An antibody Fv against a Methylotenera carrier domain

A site where a helix runs out into a loop poses a mixed chemical problem: nonpolar side chains favor burial, while the polar groups beside them need new partners if they lose their water. The target here, a carrier domain-containing protein from Methylotenera sp., presented such a site to an antibody Fv. All structures and binding effects described here were inferred by computation, not observed in experiments.

Target sequence: MGLDIIEFVMAAEKEFGLQLPDNEVSFITTVGEFTNLIHQKLLAKYGLTPCPSNDAVFDKIKALLVKEQGLSASEIQRTSRFVQDLQMD

Starting Fv: VH: QVQLVQSGAEVKKPGASVKVSCKASGYTSGRSSTSWVRQAPGQGIEWMGWIFIDNGLTNYAQKVQGRVTMTTDRSTSTAYMDLRSLRSDDTAVYYCARETETYDDSSGTYYYDEVWGQGTTVTVSS VL: DVVMTQSPLSLPVTLGQPASISCRSSQSAPEWLRDLAKNWFQQRPGQSPRRLIYKLSNRDSGVPDRFSGSGSGTDFTLKISRVEAEDVGFYYCMQTQEPPYTFGGGTKVEIK

Backbone model:
């Protein structure tokens, strides 16, 4: 994983209060896949009621990408690939 | 409309195990989880953990970690809680509760319902 | 563990009058979770618990609109606008901000 991606994963860990082990993130290539991992981790920790919807998690991840990586919100889709589409190394 | 029916009362010796069942009747179409709590005589409510029905993910209270196993059987719509190495302070009424997430097309949002079983008294005495 | 402190422990009420129960958590929650992790339960005599309120102020299905929840920070409140005879029993707050999830010690509501 490149430095941009490592810094983003660390920011997401801090934002959501989660641990994201390397073996769980190593095959994730799109924003949507990362969103699903975060959402699954939140469900596993908090259960149905306090956990936000998958869409709400995606919106927060998008905001984090804008803030931490200087991306525009319009270029971020669930299908966006971190390396190939968002040019994160 | 879901109803939860739990297995009957149990009397156990210290060191034994107990397995409480919680059978759901009625249709659910959304994601759901079953929580287990217990209530000792004259006491408040203690959370033990929960299990997601569809994938079997669990979260156990640290106090019972290592002694409890929660499972589901989707073919019978039944959740189970197995508590091992019983002690006298495990004497309680054990409840299951099932939460279901439902999408409301008219509002475009989710709502949540929770249904409780009738309770299962477990008495641990020598 | 997060400790949930309820007040009062005993609440004698008059039929048709309002009632209020307070709960305080021993730890704050992250902003995104703060209101989502606040719940209220009722246990009528001889019955299983029943969820009344989830996510601070949302009523569970079939819960009458005389029950409402509100609060901020570590403090939250269950209100009954007009107490009915069927409201007798114990009431518990519960947090889901940090496992293990914990309940308050309970408030006994009874008709005086």

Binder residues are marked HC (heavy chain) or LC (light chain), and unmarked residues belong to the target. Numbering is sequential along each chain and follows no antibody scheme. Each mutant was made from, and compared with, the parent sequence, meaning the best design up to that point.

1. The first mutant had glycine in place of LC Tyr54, a framework residue that lay against target Thr49. When this change entered the parent sequence, predicted binding weakened, and tyrosine was retained. The mutant could not be placed reliably on the target, so its contacts were unknown. Removing the ring plausibly left Thr49 less well supported.

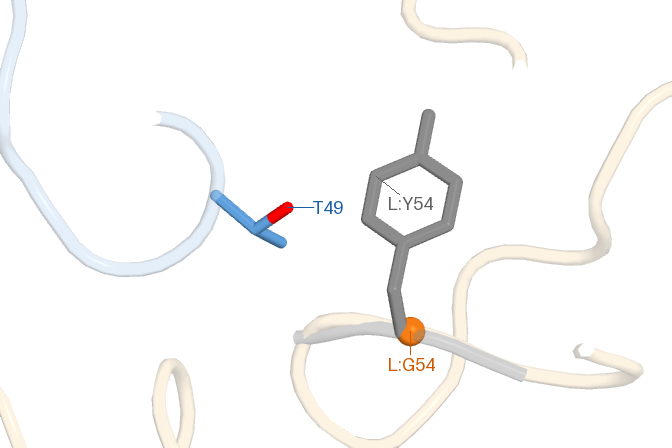
Glycine in place of LC Tyr54 near target Thr49, with the mutant overlaid on the parent's pose, the old side chain gray, the new residue orange and the target blue. Each close-up shows one of several predicted models, with close polar atoms joined by dashes; the text counts only contacts that most of the models share.

2. This mutant combined phenylalanine in place of LC Trp32 with arginine in place of LC Tyr101. The tryptophan, in CDR-L1, had touched Leu42, Tyr46 and Pro52; the tyrosine, in CDR-L3, had rested on Tyr46 and hydrogen-bonded to the backbone of Lys45 and Tyr46. The predicted consequence was a large improvement in binding, and the mutant became the parent sequence. LC Phe32 kept the tryptophan's partners and added Phe16 and Lys60, while LC Arg101 bonded to the backbone of Tyr46 and Thr49. The smaller ring may have fitted the largely nonpolar patch better, and arginine suits the carbonyls exposed at the end of a helix. This mutant alone could not divide the credit.

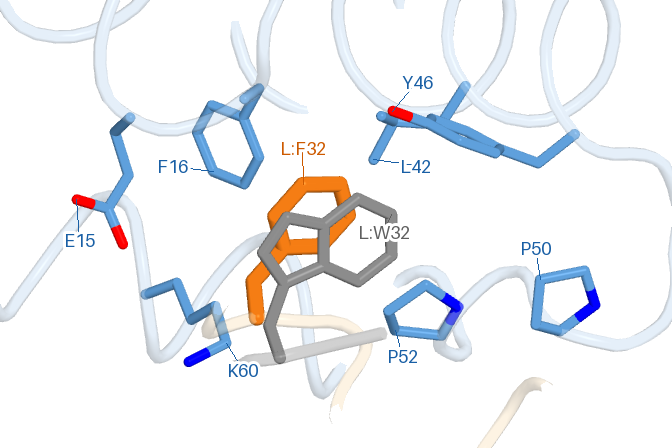
Phenylalanine in place of LC Trp32, among target Phe16, Leu42, Tyr46, Pro52 and Lys60.

3. Isoleucine was put in place of HC Arg31, a CDR-H1 residue touching Leu43 and Leu48. Predicted affinity afterward was about the same, and the parent sequence stood. The isoleucine reached only Leu48, but contacts appeared elsewhere, including a hydrogen bond from HC Tyr110 to Asp55. Gains and losses may have balanced.

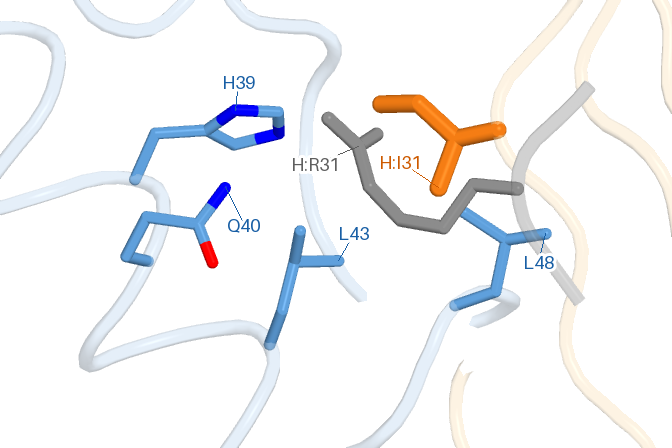
Isoleucine in place of HC Arg31, with target His39, Gln40, Leu43 and Leu48.

4. Glutamine was tried in place of LC Arg101, which bonded to the backbone of Tyr46 and Thr49. Once it was introduced, the Fv became a weaker binder in the prediction, so arginine stayed. Glutamine only grazed Tyr46 and made neither bond. Although it can donate hydrogen bonds, it probably lacked the reach or charge that this stretch of backbone favored.

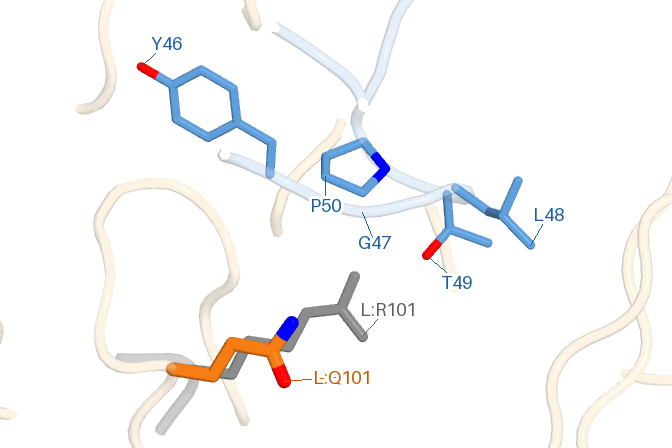
Glutamine in place of LC Arg101, beside target Tyr46 through Pro50.

5. In CDR-H3, isoleucine in place of HC Thr100 accompanied serine in place of HC Tyr112. The threonine had just brushed Leu48, whereas the tyrosine had covered Leu48 and Thr49. For this mutant, binding was predicted to deteriorate, and neither change was kept. Neither new residue held a lasting target contact. Loss of the ring was a likely cause, though the changes were not separated.

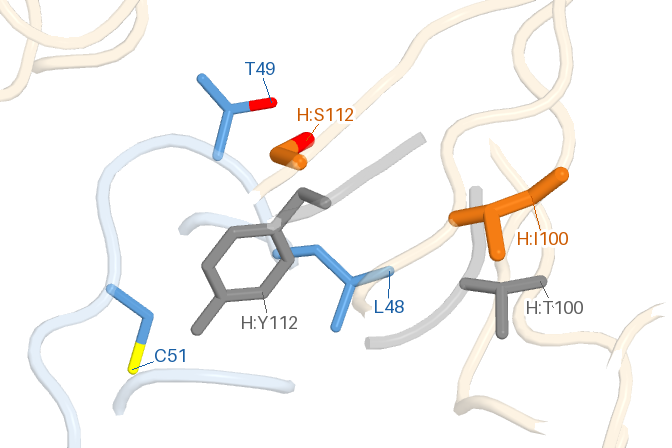
Serine in place of HC Tyr112 and isoleucine in place of HC Thr100, with target Leu48, Thr49 and Cys51.

6. The next mutant carried glycine in place of HC Tyr110, a CDR-H3 residue resting on Ser53. With this change in the parent sequence, modelled binding weakened, and the mutant was dropped. Glycine had no persistent contact, and HC Trp50 shifted from Lys45 and Tyr46 toward Ala44. A more flexible loop may have unsettled the wider interface.

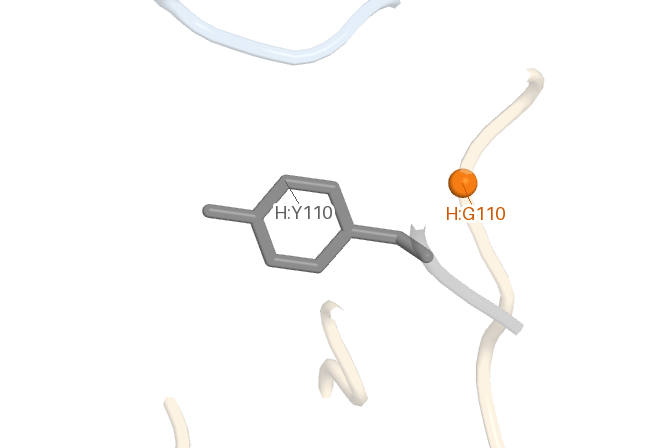
Glycine in place of HC Tyr110, with the parent binder overlaid on the mutant's pose.

7. Valine was put in place of both HC Asn59 and LC Gln97. The asparagine, in CDR-H2, had hydrogen-bonded to the backbone of Ala44 and Lys45; the glutamine, in CDR-L3, had scarcely met Tyr46. The computed consequence was far worse binding, and both changes were discarded. LC Val97 remained marginal, while HC Val59 merely leaned on Ala44. Valine's side chain cannot hydrogen-bond, so the HC change seemed the likelier cause, although it was not tested alone.

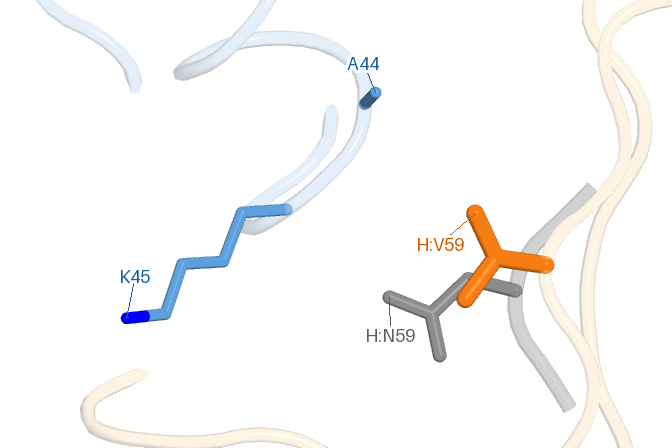
Valine in place of HC Asn59, beside target Ala44 and Lys45.

8. Aspartate in place of HC Glu99 was paired with isoleucine in place of LC Leu36. The CDR-H3 glutamate had lain against Leu48 and Thr49 and hydrogen-bonded to the latter; the CDR-L1 leucine had skimmed Pro50. Expected affinity after these changes was reduced, leaving the parent sequence in place. HC Asp99 kept the hydrogen bond and the Leu48 contact but lost its packing against Thr49, and LC Ile36 only brushed Thr49 and Pro50. The shorter acid may have covered the loop less well, but either change could have contributed.

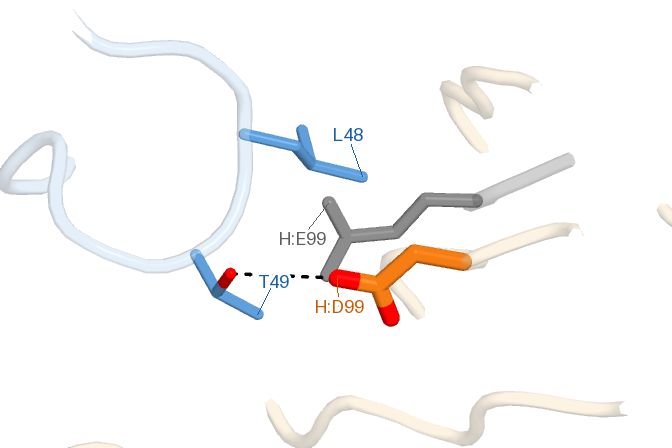
Aspartate in place of HC Glu99, with target Leu48 and Thr49.

9. Serine was tried in place of LC Arg101, the partner of the Tyr46 and Thr49 backbone. Once serine was present, the Fv was predicted to be a weaker binder, and the change was not adopted. Serine made no stable target contact. As with glutamine, polarity apparently could not substitute for a long, charged donor.

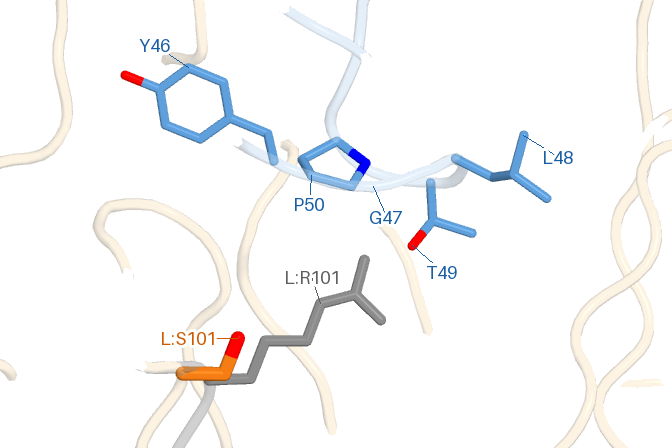
Serine in place of LC Arg101, with target Tyr46 through Pro50.

10. This mutant had aspartate in place of HC Phe52 and arginine in place of HC Tyr112. The CDR-H2 phenylalanine had covered Leu43, Gly47 and Leu48, and the tyrosine Leu48 and Thr49. For this pair, computed binding deteriorated greatly, and the parent sequence stood. HC Asp52 held no steady contact, although HC Arg112 bonded to the backbone of Leu48, Thr49 and Cys51. New hydrogen bonds probably could not repay the loss of aromatic cover over the leucines, but each change's share was unknown.

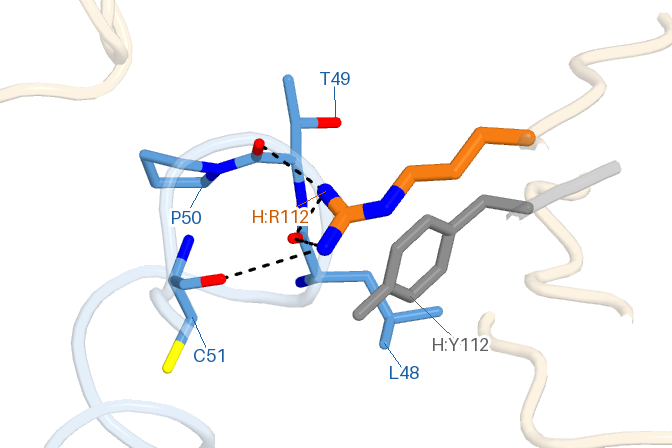
Arginine in place of HC Tyr112, beside target Leu48 through Cys51.

11. Lysine in place of LC Phe32 came with methionine in place of LC Arg101. The ring had contacted Phe16, Leu42, Tyr46, Pro52 and Lys60, and the arginine the backbone of Tyr46 and Thr49. When both changes were introduced, predicted binding weakened sharply, and neither was retained. LC Lys32 kept only Phe16 and Tyr46, LC Met101 barely reached Lys45, and HC Glu99 lost its hold on Thr49. A charge on a nonpolar patch and a missing hydrogen-bond donor may both have mattered.

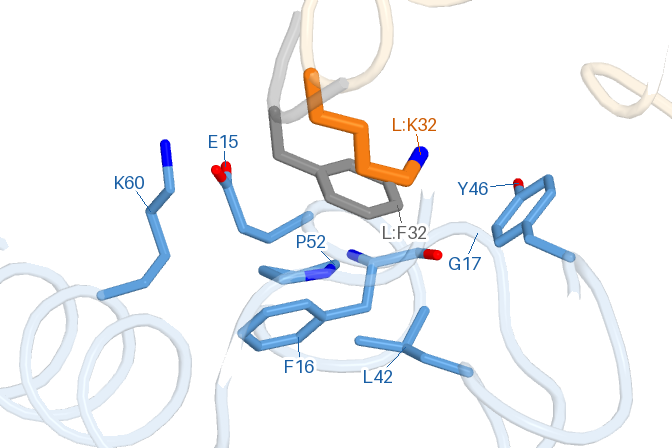
Lysine in place of LC Phe32, with target Phe16, Leu42, Tyr46, Pro52 and Lys60.

12. Methionine was put in place of HC Tyr112, which lay across Leu48 and Thr49. The modelled consequence was worse binding, so tyrosine stayed. Methionine retained Leu48 but not Thr49. A broad ring seemed to span these residues better than a flexible chain, consistent with the serine and arginine mutants at this position.

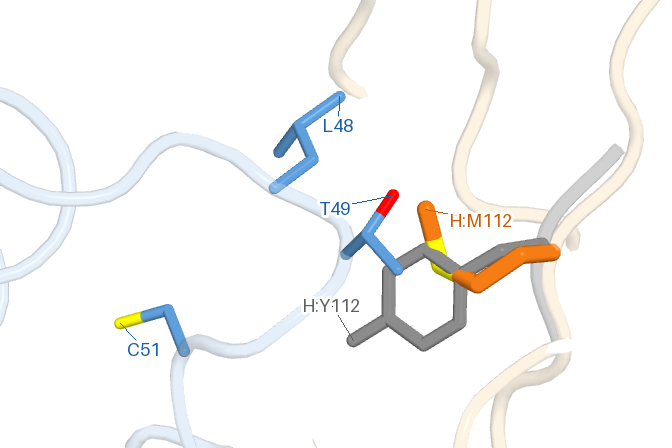
Methionine in place of HC Tyr112, with target Leu48, Thr49 and Cys51.

13. CDR-L1 received arginine in place of LC Leu33 and asparagine in place of LC Leu36. The former leucine had sat against Tyr46 and Pro50, while the latter had only grazed Pro50. Predicted affinity after these changes fell, and both were set aside. LC Arg33 touched and hydrogen-bonded to Tyr46 but left Pro50, which LC Asn36 now contacted. Losing leucine's nonpolar cover of the proline may have outweighed these gains, though the pairing left the cause uncertain.

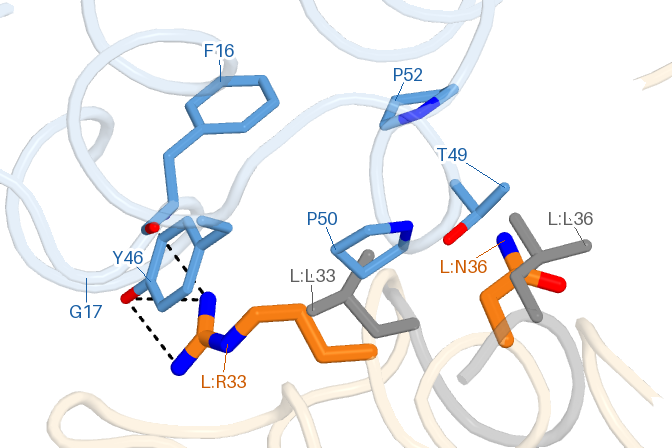
Arginine in place of LC Leu33 and asparagine in place of LC Leu36, near target Phe16, Tyr46, Pro50 and Pro52.

14. Aspartate alone was put in place of LC Leu36, at the fringe of Pro50. Once it was introduced, the Fv became a tighter binder by prediction, and this mutant became the parent sequence. LC Asp36 settled against Pro50, and HC Glu101 gained contact with Leu48. Asparagine had also reached Pro50, but the accompanying change obscured its effect, as was true for isoleucine. A compact polar residue may have suited this edge; the contacts did not establish whether charge helped.

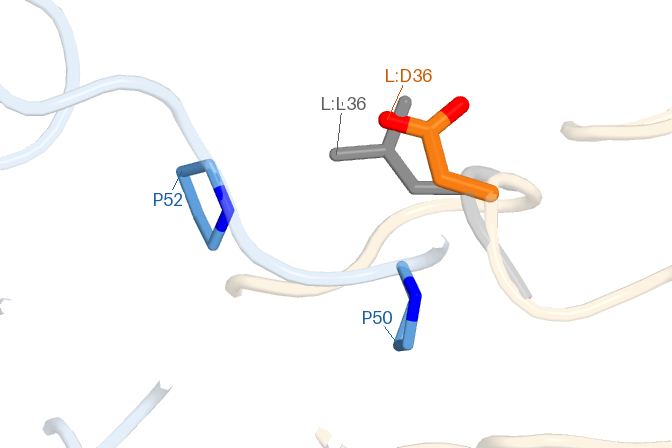
Aspartate in place of LC Leu36, with target Pro50 and Pro52.

15. Glutamate was tried in place of HC Asp113, a CDR-H3 residue without a lasting target contact. For this mutant, binding was expected to persist about unchanged, and aspartate was kept. Glutamate likewise stayed off the target, so extra length with the same charge presumably mattered little.

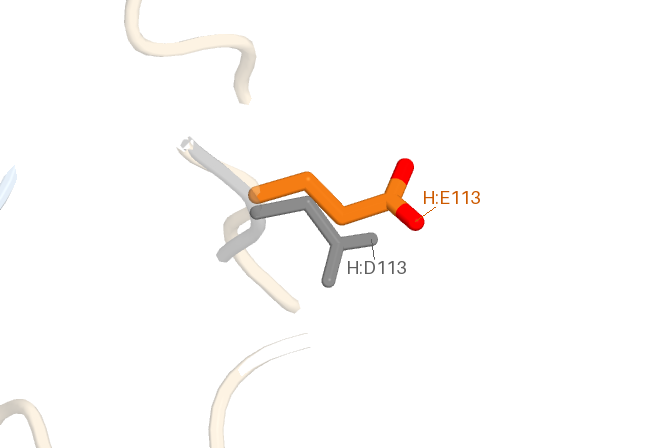
Glutamate in place of HC Asp113, with no target residue near enough to show.

16. Isoleucine in place of HC Arg31 was tried again, now alongside LC Asp36; the arginine still touched Leu43 and Leu48. When the change entered this parent sequence, computed binding was essentially unchanged, and arginine remained. Isoleucine again held only Leu48, while HC Tyr110 gained a hydrogen bond to Asp55 and LC Arg51 lost one to Thr49. The exchanges again appeared to cancel.

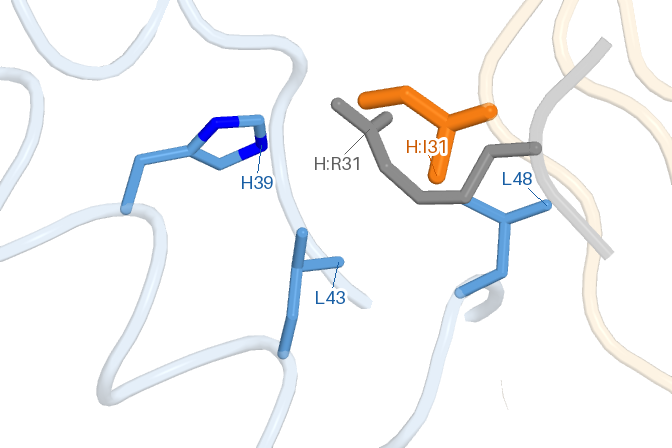
Isoleucine in place of HC Arg31, near target His39, Leu43 and Leu48.

17. Isoleucine in place of HC Leu57 was combined with phenylalanine in place of HC Tyr110. The CDR-H2 leucine had brushed Ala44, and the tyrosine had rested on Ser53. The predicted consequence was that binding held about level, and the parent sequence was retained. HC Ile57 still skimmed Ala44, and HC Phe110 touched Ser53 only lightly. Taken with the glycine mutant, this suggested that the ring at HC position 110 mattered more than its hydroxyl.

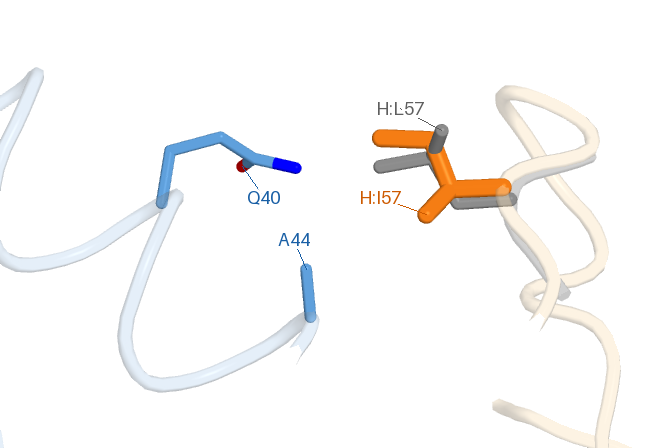
Isoleucine in place of HC Leu57, with target Gln40 and Ala44.

The best design was mutant 14, carrying phenylalanine in place of LC Trp32, aspartate in place of LC Leu36 and arginine in place of LC Tyr101. It was predicted to bind far better than the starting Fv, and its interface was modelled with confidence.

Final Fv: VH: QVQLVQSGAEVKKPGASVKVSCKASGYTSGRSSTSWVRQAPGQGIEWMGWIFIDNGLTNYAQKVQGRVTMTTDRSTSTAYMDLRSLRSDDTAVYYCARETETYDDSSGTYYYDEVWGQGTTVTVSS VL: DVVMTQSPLSLPVTLGQPASISCRSSQSAPEFLRDDAKNWFQQRPGQSPRRLIYKLSNRDSGVPDRFSGSGSGTDFTLKISRVEAEDVGFYYCMQTQEPPRTFGGGTKVEIK

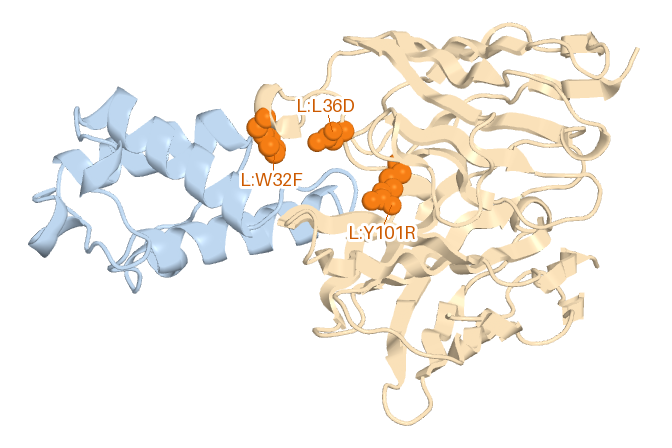
The whole final complex, with the target pale blue, the binder pale orange and the side chains that differ from the start as orange spheres.

The predictions favored a binder that offered hydrogen bonds to the target backbone where the helix ended and covered the nonpolar residues around it. The bonds came notably from HC Asn59, at Ala44 and Lys45, and from LC Arg101, which in the final model held the backbone of Tyr46. Single changes supported a long, charged donor at LC position 101, aromatic rings at HC positions 110 and 112, tyrosine over glycine at LC position 54, and aspartate over leucine at LC position 36, beside Pro50.

Paired changes pointed less directly to keeping the amide of HC Asn59, the ring of LC Phe32 among Phe16, Leu42, Tyr46 and Pro52, and that of HC Phe52 over Leu43 and Leu48, along with LC Leu33 on Pro50 and HC Glu99 at Thr49. The predictions disfavored shortening or removing the backbone's hydrogen-bond partners, stripping the rings from the target loop, and putting charges in place of well-packed nonpolar side chains, even where a new hydrogen bond resulted.